# Minibinder substitutions against a GST N-terminal domain-containing protein

The target was a GST N-terminal domain-containing protein from Alphaproteobacteria.

Target sequence: MPDMSTAPVLYSFRRCPYAMRARLALVASQTECVVREIRLAAKPEAMLAASPKGTVPVLVLPDNIVLDESLDIMRWAESVRSSVYE

Starting binder: SLSREERLTKRAVRILEEMKEEAKKESSGEEAKAEVKQIEETKEWIKRFIRRHGKNPKILEEFEKQMFD

All structures and binding effects below were computed by a model rather than measured.

## Design 1: E to H at position 41, F to Y at 49, H to A at 53, Q to K at 66

In the binder's second helix, E41 grazed target R21, F49 packed against target L24 and A28, and H53 also met A28. Q66, in the third helix, hydrogen-bonded to target R23. What followed these substitutions was a large predicted impairment of binding. The model could not place the variant reliably, leaving the cause open, and the starting binder remained the working design.

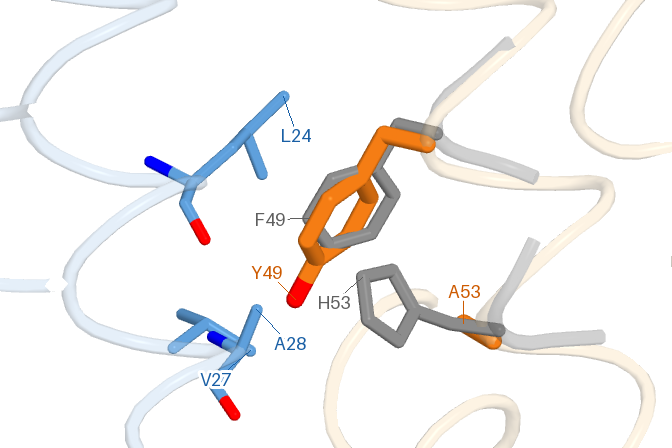
F to Y at 49 and H to A at 53, overlaid on the earlier pose by target L24, V27 and A28, with old side chains gray, new ones orange and target residues blue. Each close-up shows one of several predicted models, with close polar atoms joined by dashes; the discussion ignores those that don't recur across predictions.

## Design 2: I to P at position 59, F to Y at 63, D to R at 69

Binder I59 brushed target V27, A28 and Q30, F63 lay against target L24, and D69 made a backbone hydrogen bond with target R14. Predicted binding after the substitutions was weaker. Y63 met V27 instead of L24, and R69 only grazed R14. Proline may also have strained the third helix.

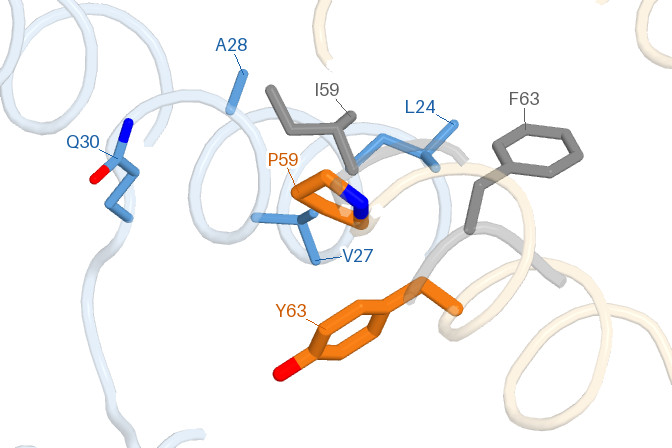
F to Y at 63 and I to P at 59, near target L24, V27, A28 and Q30.

## Design 3: I to V at position 15, L to F at 16, F to Q at 49, M to K at 67

Binder I15 skimmed target R15, while L16, F49 and M67 together covered target M20, L24 and A28. The variant's modelled affinity was far lower than the working design's. F16, Q49 and K67 held no lasting contacts, suggesting that this hydrophobic patch had lost much of its nonpolar cover.

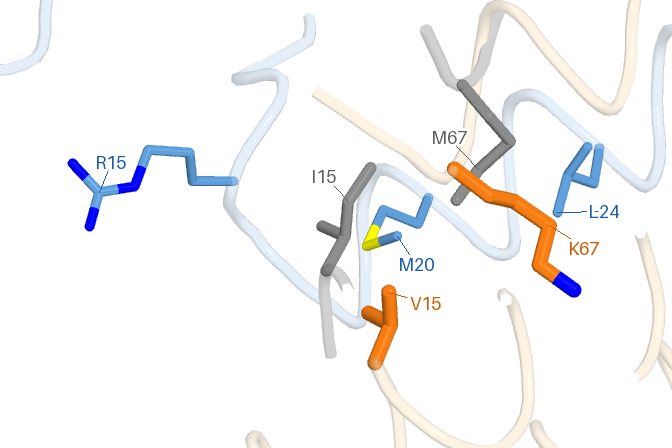
M to K at 67 and I to V at 15, near target R15, M20 and L24.

## Design 4: I to S at position 59, Q to D at 66, M to E at 67

In the binder's third helix, I59 lay loosely by target V27, A28 and Q30, Q66 bonded to target R23, and M67 covered target M20 and L24. Given these substitutions, the model expected greatly diminished binding. No dependable pose emerged, though a carboxylate at 67 would plausibly suit those nonpolar partners poorly.

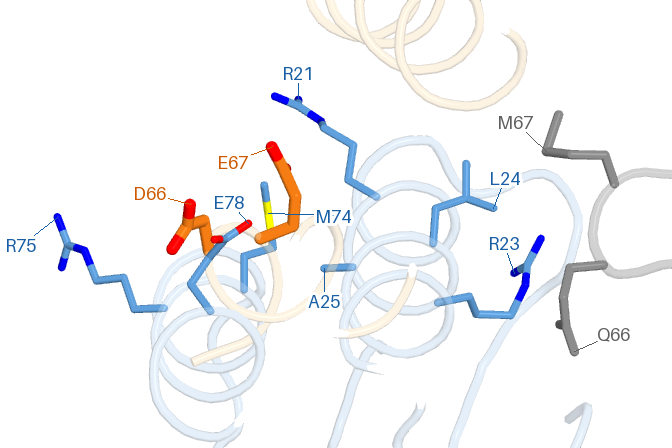
Q to D at 66 and M to E at 67, overlaid on the earlier pose near target R21, R23 and L24.

## Design 5: Q to A at position 38, I to V at 46, F to L at 68

Binder Q38 hydrogen-bonded to target Y18 and R21, I46 packed against target L24, and F68 made a backbone hydrogen bond with target R14. The predicted effect on affinity was beneficial, and this became the working design.

A38 nestled against target P17 and Y18, its backbone bonding to R21, while V46 and L68 made only light contact. Binder E41 gained a salt bridge to R21, I39 met P17, and T42 bonded to the P17 backbone. The smaller alanine may have let the second helix settle closer, although no substitution was tested alone.

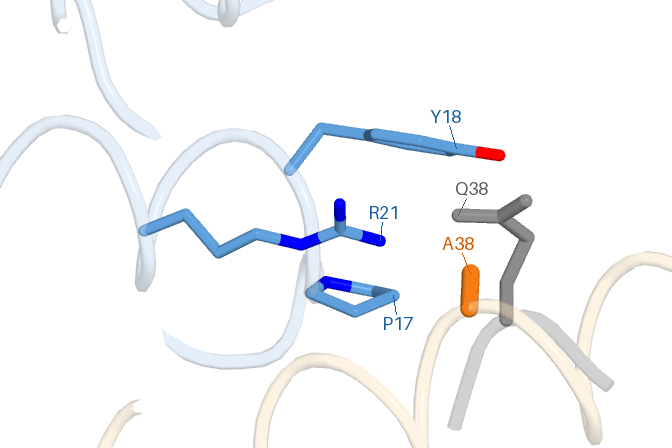
Q to A at 38, near target P17, Y18 and R21.

## Design 6: A to E at position 38, F to W at 49, E to M at 62

Binder A38 sat against target P17, Y18 and R21, F49 spanned target L24, V27 and A28, and E62 rested on V27. The changes brought a large impairment in computed binding. W49 and M62 kept their partners, but the bond from 38 to R21 disappeared, as did the contacts of binder I39 and T42 with P17. The longer glutamate may have pushed the helix away.

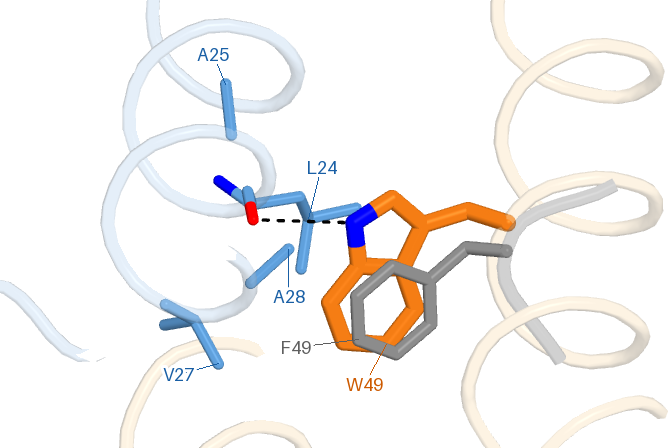
F to W at 49, near target L24, A25, V27 and A28.

## Design 7: E to M at position 22, F to M at 49, E to I at 62

Binder E22 had no regular partner, F49 covered target L24, V27 and A28, and E62 met V27. Binding afterwards was predicted to be weaker. I62 still reached V27, but M49 only brushed L24 and A28. Flexible methionine probably covered this surface less well than a flat ring.

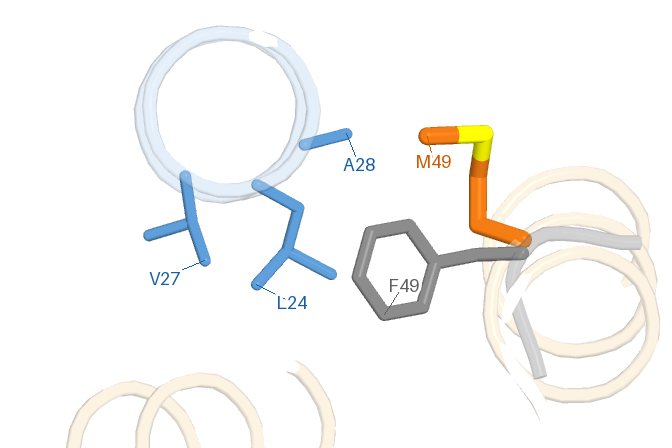
F to M at 49, near target L24, V27 and A28.

## Design 8: M to I at position 19, A to R at 38, E to H at 41

Binder M19, in the first helix, reached target R15, P17 and M20. A38 met target P17, Y18 and R21, and E41 paired with R21. Compared with the working design, predicted affinity was much lower. I19 retained only R15, R38 only Y18, and H41 lost the salt bridge. The binder's hold around P17 and R21 appeared to have loosened.

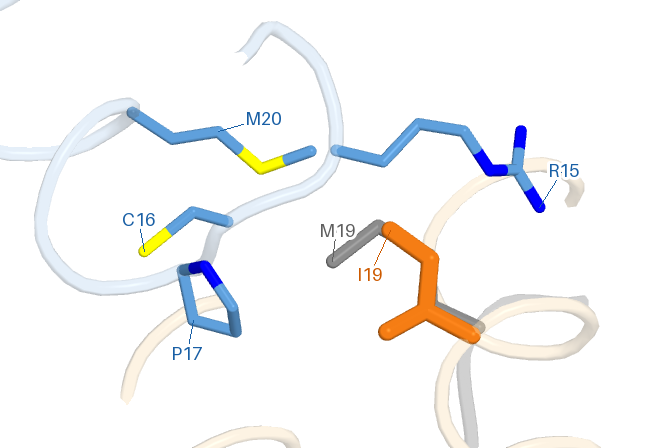
M to I at 19, near target R15, C16, P17 and M20.

## Design 9: E to R at position 22, E to K at 41, M to R at 67

Binder E22 lacked a stable contact, E41 paired with target R21, and M67 lay across target M20, R23 and L24. With these substitutions, the model expected sharply diminished binding. R22 sat near target R15, K41 could not form the salt bridge, and R67 left the hydrophobic patch. Added positive charge was probably repelled by this arginine-rich face.

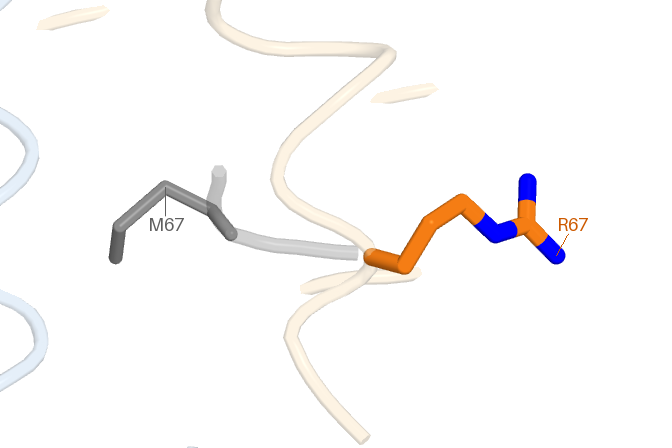
M to R at 67, with the old binder overlaid on the new pose and no target residue close enough to draw.

## Design 10: I to W at position 15, T to W at 42, E to V at 62

Binder I15 grazed target R15, T42 hydrogen-bonded to target R21 and the P17 backbone, and E62 met target V27. The computed effect on affinity was strongly detrimental. Both tryptophans reached target M20, but the binder shifted and position 42 lost its hydrogen bonds. Tryptophan was probably too large for the threonine's place.

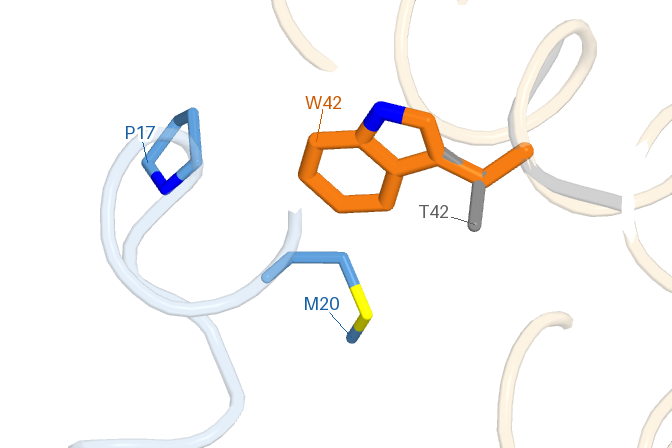
T to W at 42, near target P17 and M20, with the old binder overlaid on the new pose.

## Design 11: E to Q at position 22, T to Y at 42, N to V at 56, F to M at 63

Binder T42 bridged target P17 and R21, loop residue N56 skimmed target Q30, F63 met target L24, and E22 had no fixed partner. What followed was a severe predicted impairment. The binder's placement was uncertain, so crowding at 42 was only a possible explanation.

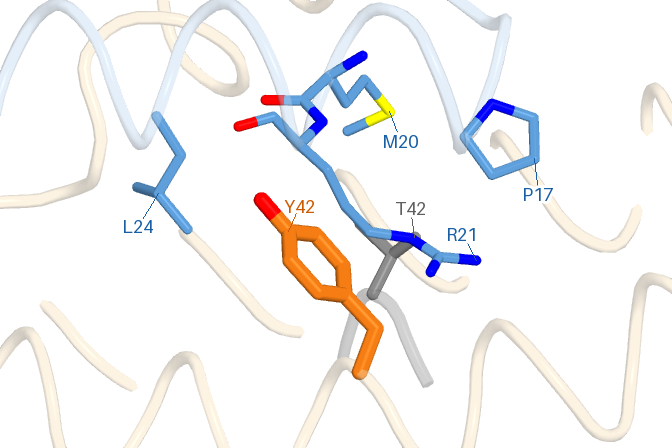
T to Y at 42, overlaid on the earlier pose near target P17, M20, R21 and L24.

## Design 12: L to P at position 16, E to Q at 35, F to L at 63, K to P at 65

Binder L16, E35 and F63 packed against target M20, P17 and L24 respectively, and K65 made a backbone hydrogen bond with target R14. Modelled binding after the substitutions was weaker. L63 and P65 preserved their contacts, but P16 and Q35 disengaged, and binder E41 lost its salt bridge. The prolines may have distorted their helices.

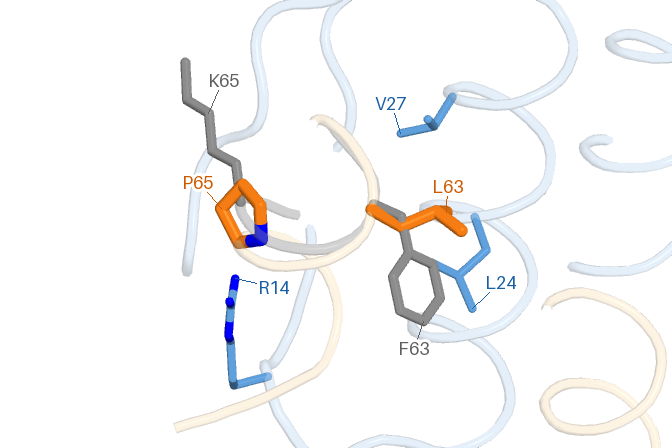
F to L at 63 and K to P at 65, near target R14, L24 and V27.

## Design 13: T to F at position 42, N to W at 56, E to W at 62, M to V at 67

Binder T42 bonded to target P17 and R21, N56 grazed target Q30, E62 met target V27, and M67 covered target M20, R23 and L24. The variant's expected affinity fell far below the working design's. No trustworthy pose was found; added bulk at 42 or shorter reach at 67 could have contributed.

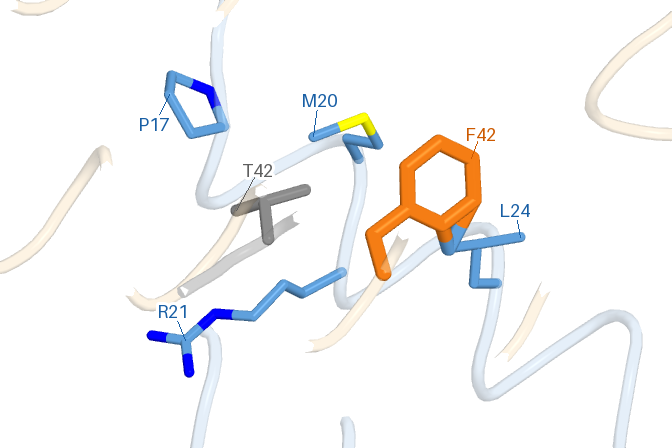
T to F at 42, near target P17, M20, R21 and L24.

## Design 14: R to L at position 4, W to Y at 45, H to F at 53, D to K at 69

Binder R4 had no consistent partner, W45 lay against target R21 and M74, H53 met target A28, and D69 made a backbone hydrogen bond with target R14. Given these substitutions, the model expected improved binding, and the variant became the working design.

Y45 added target L24 to the old contacts, and F53 added target R81. L4 stayed unengaged and K69 only brushed R14. Broader packing by the two rings was a plausible explanation, but their contributions could not be separated.

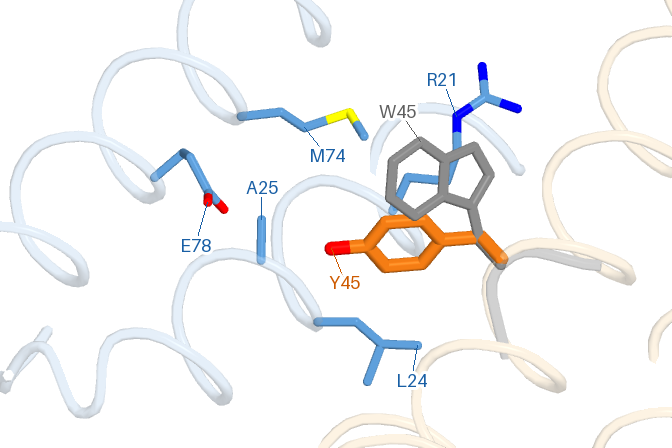
W to Y at 45, near target R21, L24, A25, M74 and E78.

## Design 15: A to S at position 38, Y to Q at 45, Q to R at 66

Binder A38 packed against target P17 and Y18, and Y45 against target R21, L24 and M74. Q66 met target V27 and made backbone bonds with target R14 and R23. The predicted effect on affinity was detrimental. R66 additionally reached target L26 and T31, but S38 and Q45 held only R21. Lost nonpolar packing seemingly outweighed the new contacts.

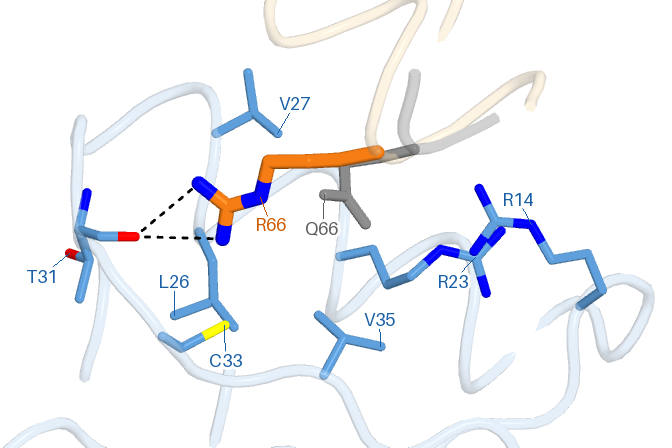
Q to R at 66, near target R14, R23, L26, V27 and T31.

## Design 16: I to E at position 15, E to Q at 41, F to Y at 49, F to Y at 53

Binder I15 skimmed target R15, E41 paired with target R21, F49 covered target L24, V27 and A28, and F53 met A28 and target R81. These changes impaired predicted binding. E15 formed a salt bridge with R15 and both tyrosines added hydrogen bonds, but Q41 lost its salt bridge and Y49 left V27. The new polar contacts may not have repaid those losses and the cost of shedding water.

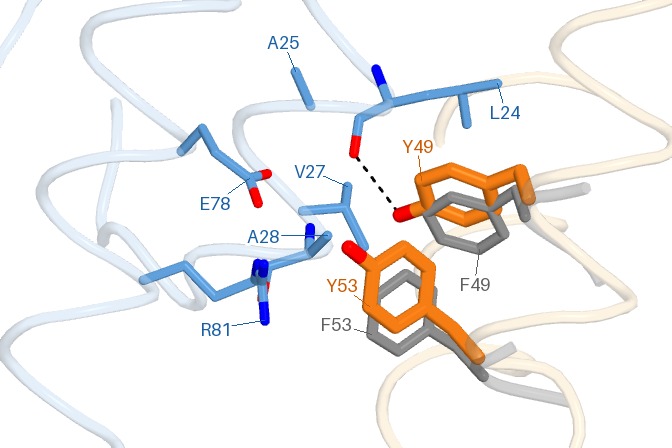
F to Y at 49 and 53, near target L24, V27, A28 and R81.

## Design 17: L to M at position 16, A to S at 34, E to A at 41, K to Y at 69

Binder L16 packed against target M20 and E41 paired with target R21, while A34 and K69 grazed target Y18 and R14 respectively. Computed binding afterwards was weaker. Y69 engaged target R14, R23 and E37, but M16 loosened from M20, S34 lost contact, and the salt bridge vanished. Gains at the binder's tail apparently could not compensate.

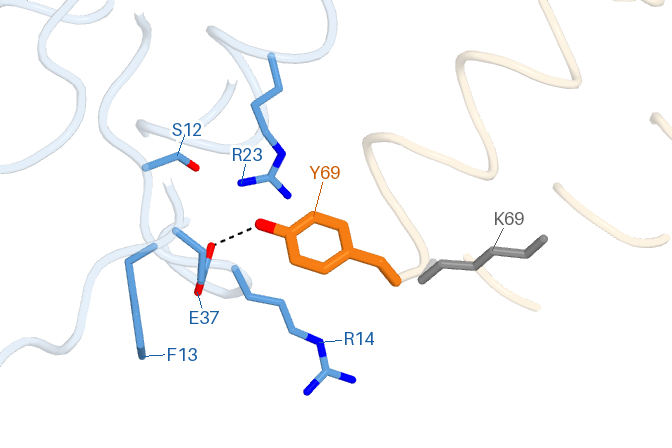
K to Y at 69, near target R14, R23 and E37.

## Design 18: L to W at position 16, T to R at 42, V to F at 46, E to F at 62

Binder L16 met target M20, T42 bonded to target P17 and R21, V46 brushed target L24, and E62 met target V27. Against the working design, modelled affinity was far lower. The model settled on no reliable arrangement, perhaps because every new side chain was larger and R42 would lie beside another arginine.

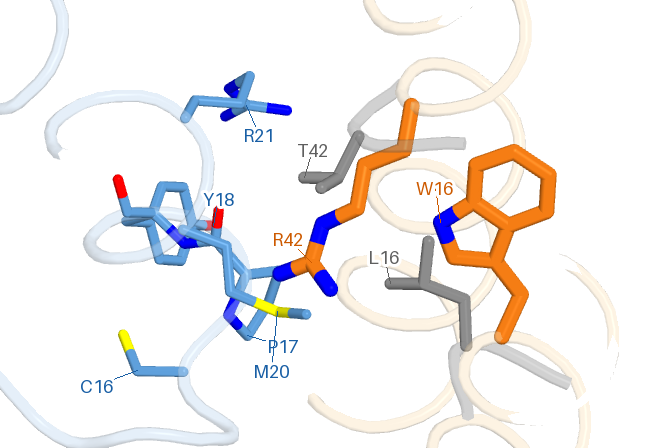
T to R at 42 and L to W at 16, overlaid on the earlier pose near target P17, M20 and R21.

## Design 19: L to Y at position 16, E to T at 35, T to F at 42, F to L at 63

Binder L16 and F63 packed against target M20 and L24 respectively, E35 grazed target P17, and T42 bonded to P17 and target R21. Here the model expected greatly diminished binding. Y16 and T35 disengaged, while L63 kept L24. F42 packed against M20, R21 and L24, but that probably could not replace threonine's hydrogen bonds.

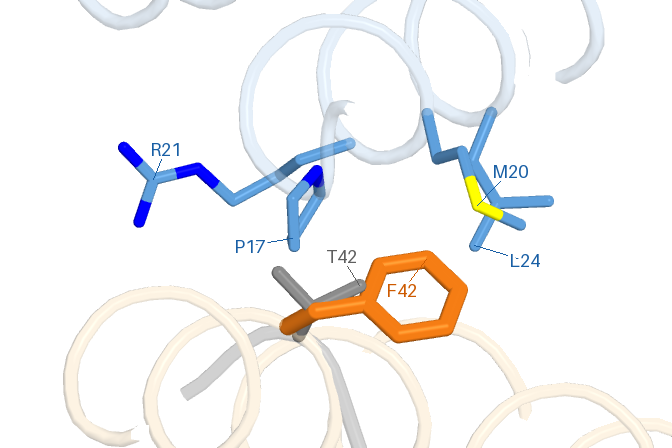
T to F at 42, near target P17, M20, R21 and L24.

## The final design

Design 14, which also carried the substitutions of design 5, was the best overall. Its predicted binding was far better than the starting binder's, and its interface was modelled with confidence.

Final sequence: SLSLEERLTKRAVRILEEMKEEAKKESSGEEAKAEVKAIEETKEYVKRFIRRFGKNPKILEEFEKQMLK

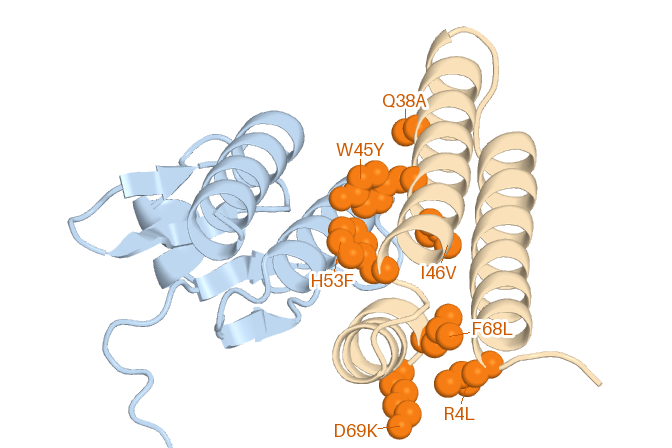
The final complex, with the target pale blue, the binder pale orange and side chains differing from the start as orange spheres.

## What the predictions favored

Because substitutions came in groups, these preferences were inferred. Around target P17, Y18 and R21, the predictions favored alanine at binder position 38, glutamate at 41 for the salt bridge, and a compact, hydrogen-bonding threonine at 42. Every design with a large residue at 42 fared far worse.

Over target M20, L24, V27 and A28, they favored nonpolar cover from binder L16, M19, F49, F63 and M67. Binder Y45 and F53 extended that cover to target M74 and R81, while Q66 supplied backbone hydrogen bonds with target R14 and R23.

The model disfavored designs with bulk at 38 or 42, charge at 67, prolines within helices, or positive side chains at 22 and 41 facing the target's arginines. Extra contacts elsewhere did not rescue predicted binding once the central packing or the salt bridge to target R21 was lost.